Q: A tryptophan sits in the middle of the site on this target, a pentatricopeptide repeat-containing protein from Rotaria.

The target is: MSNDCRNNNIVLNSAIDMLMKFRDVESAECIFDSIKKKNIISYGALMSGYNINSKPWKCFKILEEMKQQGVVLNEHVWNILIGTCSKIDMIRQCQYIIDQIPLHIQNLKQIQISLIHMWVSIDC

The starting binder, a nanobody, is: QLQLVESGGGLVQAGGSLRLSCTASGSTNDMGWFRQGPGKEREFVAVILKTGGLKYYVDSVKGRFTISRDNAKNTLYLQMNSLKSEDTAVYYCAADLTFMESKNYWGKGTRVTVSS

The predicted pose of the binder on its target:
Amino acid sequence: MSNDCRNNNIVLNSAIDMLMKFRDVESAECIFDSIKKKNIISYGALMSGYNINSKPWKCFKILEEMKQQGVVLNEHVWNILIGTCSKIDMIRQCQYIIDQIPLHIQNLKQIQISLIHMWVSIDC
Amino acid sequence: QLQLVESGGGLVQAGGSLRLSCTASGSTNDMGWFRQGPGKEREFVAVILKTGGLKYYVDSVKGRFTISRDNAKNTLYLQMNSLKSEDTAVYYCAADLTFMESKNYWGKGTRVTVSS
């Protein structure tokens, strides 16, 4: 792939982030759909956007697509999913997601901090 | 084509209860309820994911509405308690949910009117 294709994806992913911050979910989805080679940054931008736009349940649909496409989740996406769980007040469903975090990611300091915030948020 | 038929809408006094049903013509994945009030855009109400049984509700209905499903009957339910005038809307069933709502299967809706 040329540097031009990589630069186009950076621009498109940034557009998704911007549109989601302006609460234009529909336009962000259109941009995402137009990306030929979606990468983990593309999925992360969409998922973060759903969390801030009161649609956190859609993050689980994105997770399903990532698994079907064989995309390996990184620390950033796991952190976003922990944030998703904080917005979904269902302990059992949150535990189901948390149990899937690989041990080496779960032991990261930022992930531990995010998990603490999630459990405090759900209990309150 | 998957078909969804809602029922159970009607007129009810504030504080009352209604139970909506949505029967699918075949097997479905994730399902949800949406609503469109007078002069408003369609809004999300509740979703139930097939895997894991995750249920999620919009804040305005938490504690009052309960989503459930009977997979053997291909039927989705919404139990609506402590109804308020703000709950007045056409309620739509959606199935095989994607993150892009335009790609969902949609029912024709059932009208709920909550009078004071």

How do they meet?

A: That tryptophan, Trp57, is surrounded by the binder's Phe44, Val47, Tyr56 and Leu97, numbered sequentially rather than by an antibody scheme. All structures and outcomes here are computed, not measured, so real binding may differ.

Q: The first step changes the binder's leucine 97 to isoleucine. The leucine rests on target Trp57. Does this compromise recognition?

A: Yes, predicted recognition suffers. Ile97 keeps that contact and makes a backbone hydrogen bond to target Lys61, but binder Leu54 loses target Phe60, and binder Glu101 its salt bridge to target Lys55. Branching nearer the backbone may shift the fit.

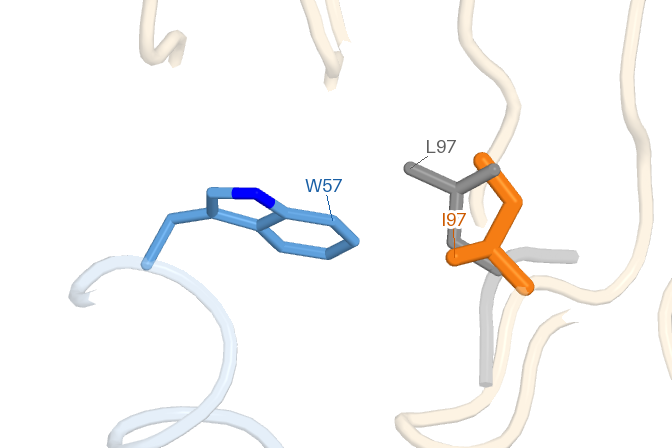
Leucine 97 to isoleucine, with the old side chain gray, the new one orange and target Trp57 blue. Throughout, dashed lines are the polar contacts of just the one model drawn; only those that persist from model to model count as bonds in the text.

Q: Binder Gly52 only grazes target Gln93. Is binding lower or higher after changing glycine 52 to leucine?

A: Higher, in the prediction, and this becomes the current lead. Leu52 lies against target Arg92 and Tyr96, and binder Thr51 also reaches Tyr96. The added side chain probably covers surface that glycine leaves bare.

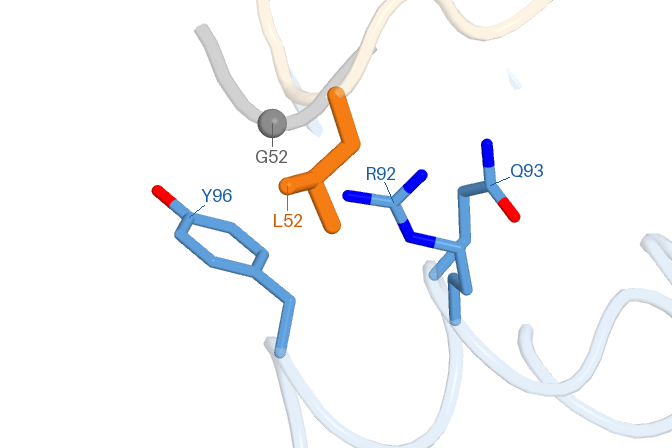
Glycine 52 to leucine, beside target Arg92, Gln93 and Tyr96.

Q: Binder Lys55 just brushes target Met90. Is lysine 55 to threonine an improvement?

A: No, expected binding is about the same, so the lead stays. Threonine is equally peripheral, which may be why.

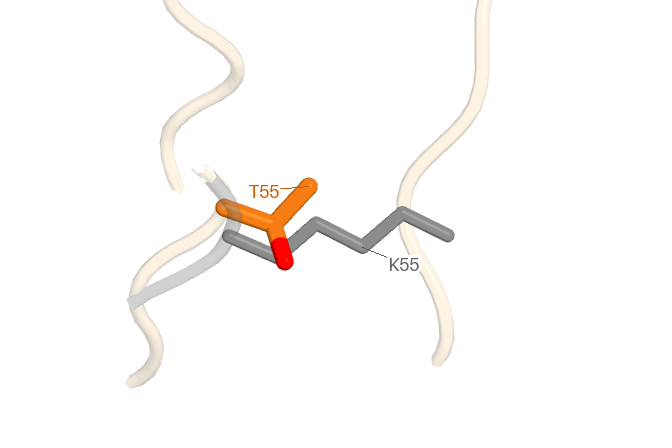
Lysine 55 to threonine, with no target residue near enough to show.

Q: Does leucine 52 to lysine, where the binder meets target Arg92 and Tyr96, compromise recognition?

A: Yes, predicted recognition falls sharply. Lys52 keeps Tyr96 but loses Arg92, and binder Leu49 and Leu54 come away from target Phe60. A positive charge beside arginine is probably unwelcome.

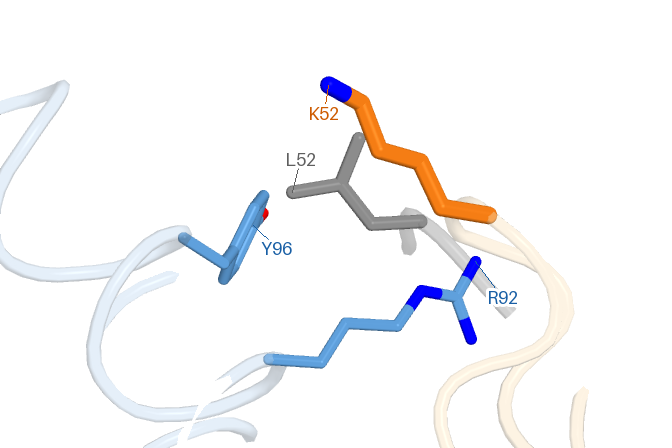
Leucine 52 to lysine near target Arg92 and Tyr96, with the old binder overlaid on the new pose.

Q: Next come leucine 49 to glutamate, leucine 52 to phenylalanine and methionine 100 to asparagine. On the target, Leu49 touches Phe60, Leu52 touches Arg92 and Tyr96, and Met100 touches Glu29 and Asp33. Is binding lower or higher?

A: Predicted binding is far lower, and the binder cannot be placed reliably. A charge against Phe60 could be costly, but no single change can be blamed.

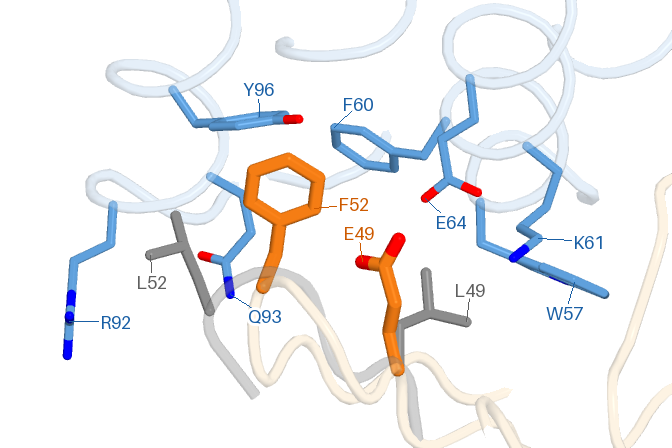
Leucine 49 to glutamate and leucine 52 to phenylalanine, overlaid on the earlier pose near target Phe60, Arg92 and Tyr96.

Q: Binder Leu97 touches target Trp57 and has a backbone hydrogen bond to target Lys61. Is leucine 97 to tryptophan an improvement?

A: No, a large predicted regression. The hydrogen bond survives, but the Trp57 contact goes. The double ring may not fit where leucine does.

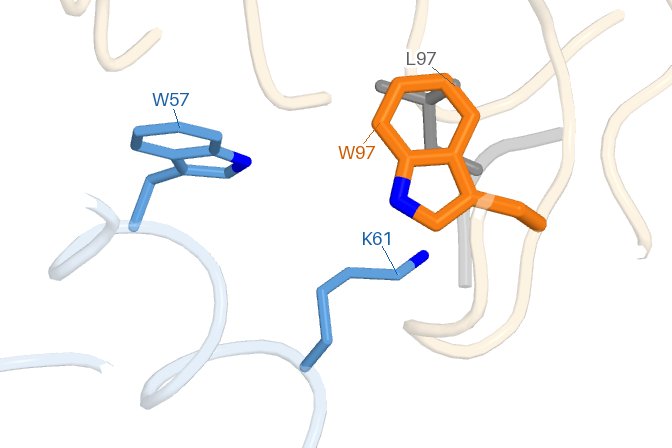
Leucine 97 to tryptophan, beside target Trp57 and Lys61.

Q: Does leucine 49 to tryptophan, where the binder leans on target Phe60, compromise recognition?

A: Yes, modelled recognition is weaker. Trp49 reaches target Phe60 and Gln93, but binder Val47, Leu52 and Leu54 lose target Trp57, Arg92 and Phe60, respectively. Its bulk seems to displace its neighbours.

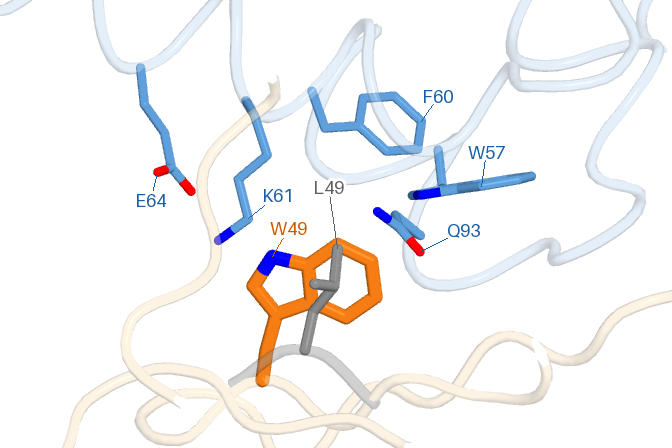
Leucine 49 to tryptophan, among target Trp57, Phe60 and Gln93.

Q: Binder Phe99 nestles among target Phe32, Leu46, Tyr50, Lys58, Lys61, Ile62 and Glu65. Is binding lower or higher after phenylalanine 99 to asparagine?

A: Much lower, by prediction, with no dependable arrangement of the complex. A small polar amide presumably cannot fill a pocket lined by hydrophobic groups and the carbon stems of charged residues.

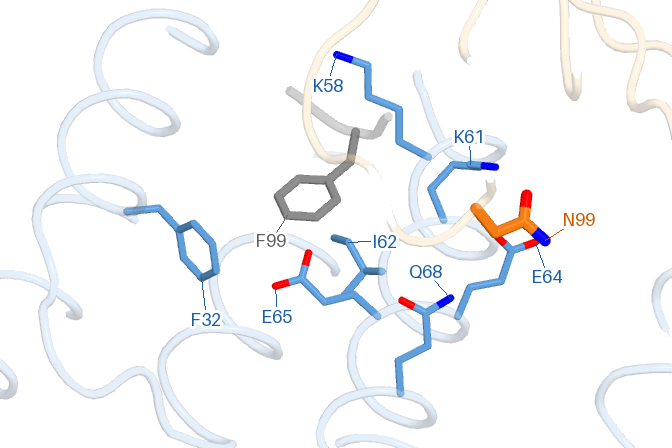
Phenylalanine 99 to asparagine, overlaid on the earlier pose near target Phe32, Lys58 and Ile62.

Q: Now take leucine 49 to valine, leucine 54 to asparagine and tyrosine 56 to histidine. Both leucines touch target Phe60, Leu54 also meets target Ile88 and Gln93, and Tyr56 covers target Pro56, Trp57 and Ile88. Is this an improvement?

A: No, predicted binding is far worse and the binder's position uncertain. Together the changes probably strip too much hydrophobic surface, though their separate effects are unknown.

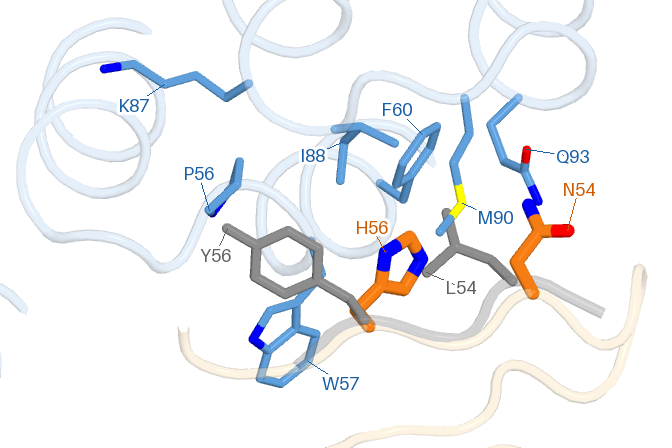
Leucine 54 to asparagine and tyrosine 56 to histidine, overlaid on the earlier pose near target Trp57, Phe60 and Ile88.

Q: What about tyrosine 56 to tryptophan, methionine 100 to asparagine and glutamate 101 to lysine? Tyr56 and Met100 have the contacts already described, and Glu101 forms salt bridges with target Lys55 and Lys58. Is recognition compromised?

A: Yes, severely in the prediction, which settles on no trustworthy complex. Lysine facing lysines may be repelled, but the other changes could also contribute.

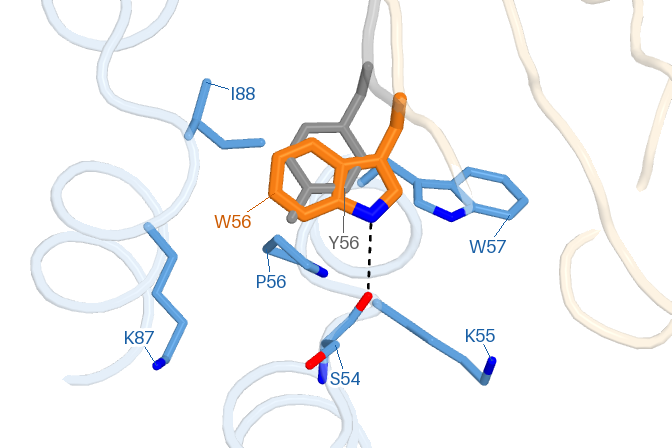
Tyrosine 56 to tryptophan, beside target Pro56, Trp57 and Ile88.

Q: Binder Thr98 hardly reaches target Lys61. Is binding lower or higher after threonine 98 to serine?

A: Higher, as computed, making this the current lead. Ser98 has no consistent target contact, while binder Leu52 gains a backbone hydrogen bond to target Gln93. The benefit may be indirect.

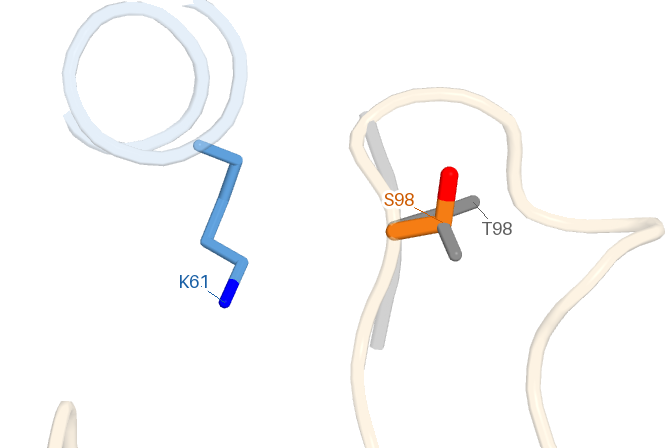
Threonine 98 to serine, near target Lys61.

Q: Binder Glu101 now pairs with target Lys58. Is glutamate 101 to valine an improvement?

A: No, a steep predicted decline. Valine only skims target Glu29 and Lys58, so the lost salt bridge is the likely cause.

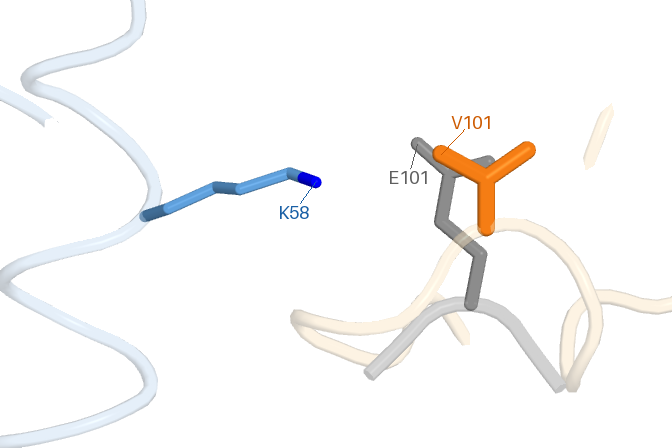
Glutamate 101 to valine, beside target Lys58.

Q: Binder Lys55 still just brushes target Met90. Does lysine 55 to threonine compromise recognition in this lead?

A: Yes, predicted recognition drops greatly, with no reliable placement. The same change is about neutral with Thr98 in the binder, and the contacts do not explain the difference.

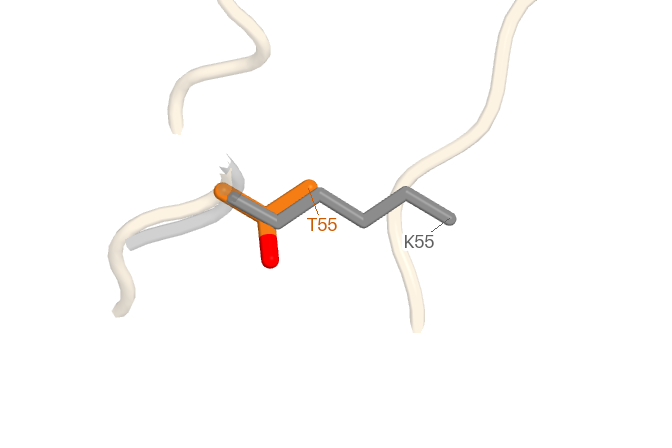
Lysine 55 to threonine, overlaid on the earlier pose with no target residue near enough to show.

Q: The next step combines glycine 53 to aspartate, lysine 55 to threonine and methionine 100 to arginine. Gly53 has a backbone hydrogen bond to target Gln93, Lys55 grazes target Met90, and Met100 lies on target Glu29 and Asp33. Is binding lower or higher?

A: Predicted binding is higher, and all three enter the current lead. Arg100 forms salt bridges with Glu29 and Asp33, while positions 53 and 55 keep their contacts. Matching the acidic patch is a plausible reason, though arginine's effect is not isolated.

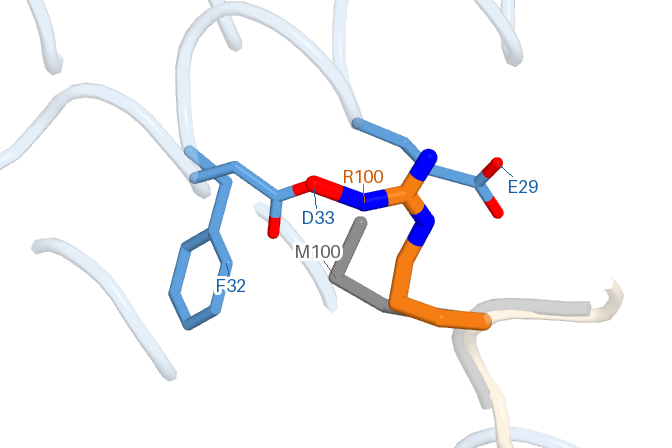
Methionine 100 to arginine, beside target Glu29, Phe32 and Asp33.

Q: Binder Phe99 still occupies the pocket around target Leu46, Tyr50 and Ile62. Is phenylalanine 99 to glycine an improvement?

A: No, a major predicted regression, leaving the binding mode unresolved. Without a side chain, the pocket would presumably stand empty.

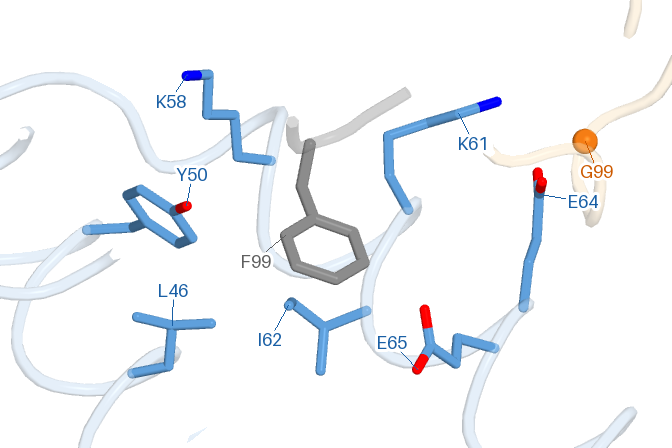
Phenylalanine 99 to glycine, overlaid on the earlier pose near target Leu46, Tyr50 and Ile62.

Q: Binder Leu54 contacts target Phe60, Ile88 and Gln93. Does leucine 54 to proline compromise recognition?

A: Yes, it is expected to suffer badly. Pro54 touches target Met90 and Gln93, binder Leu49 and Leu52 lose target Phe60, and binder Asp53 loses its hydrogen bond. Proline's rigid ring probably distorts the loop.

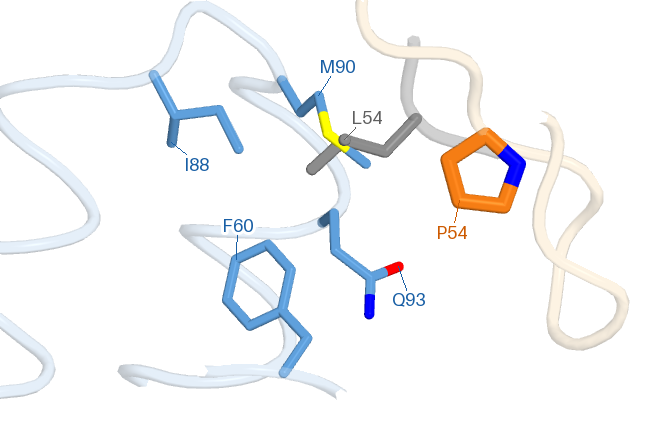
Leucine 54 to proline, among target Phe60, Ile88, Met90 and Gln93.

Q: Binder Asp53 holds target Gln93 by a backbone hydrogen bond. Is binding lower or higher after aspartate 53 to glutamine?

A: Neither; the prediction is essentially unchanged, and the lead keeps aspartate. Gln53 retains that bond and adds one to target Arg92, while binder Leu97 loses its bond to target Lys61. These may offset each other.

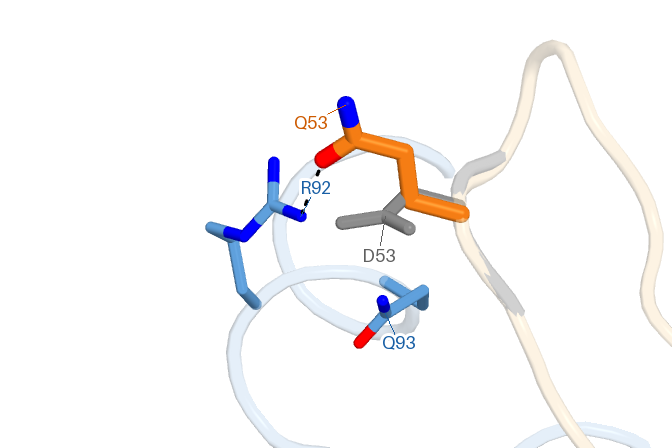
Aspartate 53 to glutamine, beside target Arg92 and Gln93.

Q: With binder Phe99 in the same pocket, is phenylalanine 99 to asparagine an improvement on this lead?

A: No, predicted binding is again far worse, with no credible placement. The intervening gains apparently cannot replace the ring.

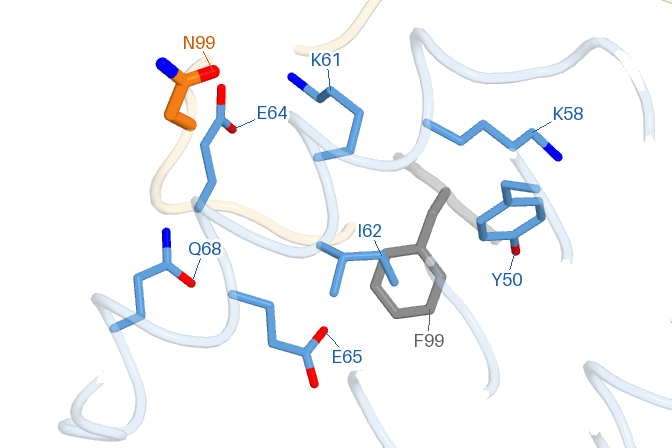
Phenylalanine 99 to asparagine, overlaid on the earlier pose near target Tyr50, Lys58 and Ile62.

Q: Which design comes out best?

A: The one carrying glycine 52 to leucine, glycine 53 to aspartate, lysine 55 to threonine, threonine 98 to serine and methionine 100 to arginine. It is predicted to bind far better than the start, with a confidently modelled interface.

Its sequence is: QLQLVESGGGLVQAGGSLRLSCTASGSTNDMGWFRQGPGKEREFVAVILKTLDLTYYVDSVKGRFTISRDNAKNTLYLQMNSLKSEDTAVYYCAADLSFRESKNYWGKGTRVTVSS

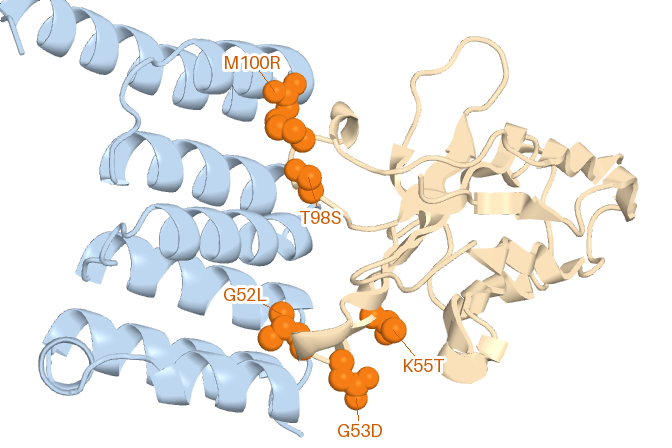
The final complex, with the target pale blue, the binder pale orange and the changed side chains as orange spheres.

Q: What does this target want from a binder?

A: The predictions favor a hydrophobic core flanked by matching charges. Binder Phe99 fills the pocket by target Leu46, Tyr50 and Ile62. Binder Phe34, Phe44, Val47 and Tyr56 surround target Trp57, and leucines at 49, 52 and 54 cover target Phe60, Ile88 and Tyr96. Binder Asp30 and Glu101 pair with target Lys61 and Lys58, while Arg100 appears to suit target Glu29 and Asp33.

They disfavor a small or polar residue at binder position 99, tryptophan at 49 or 97, isoleucine at 97, lysine at 52, proline at 54 and loss of the acid at 101.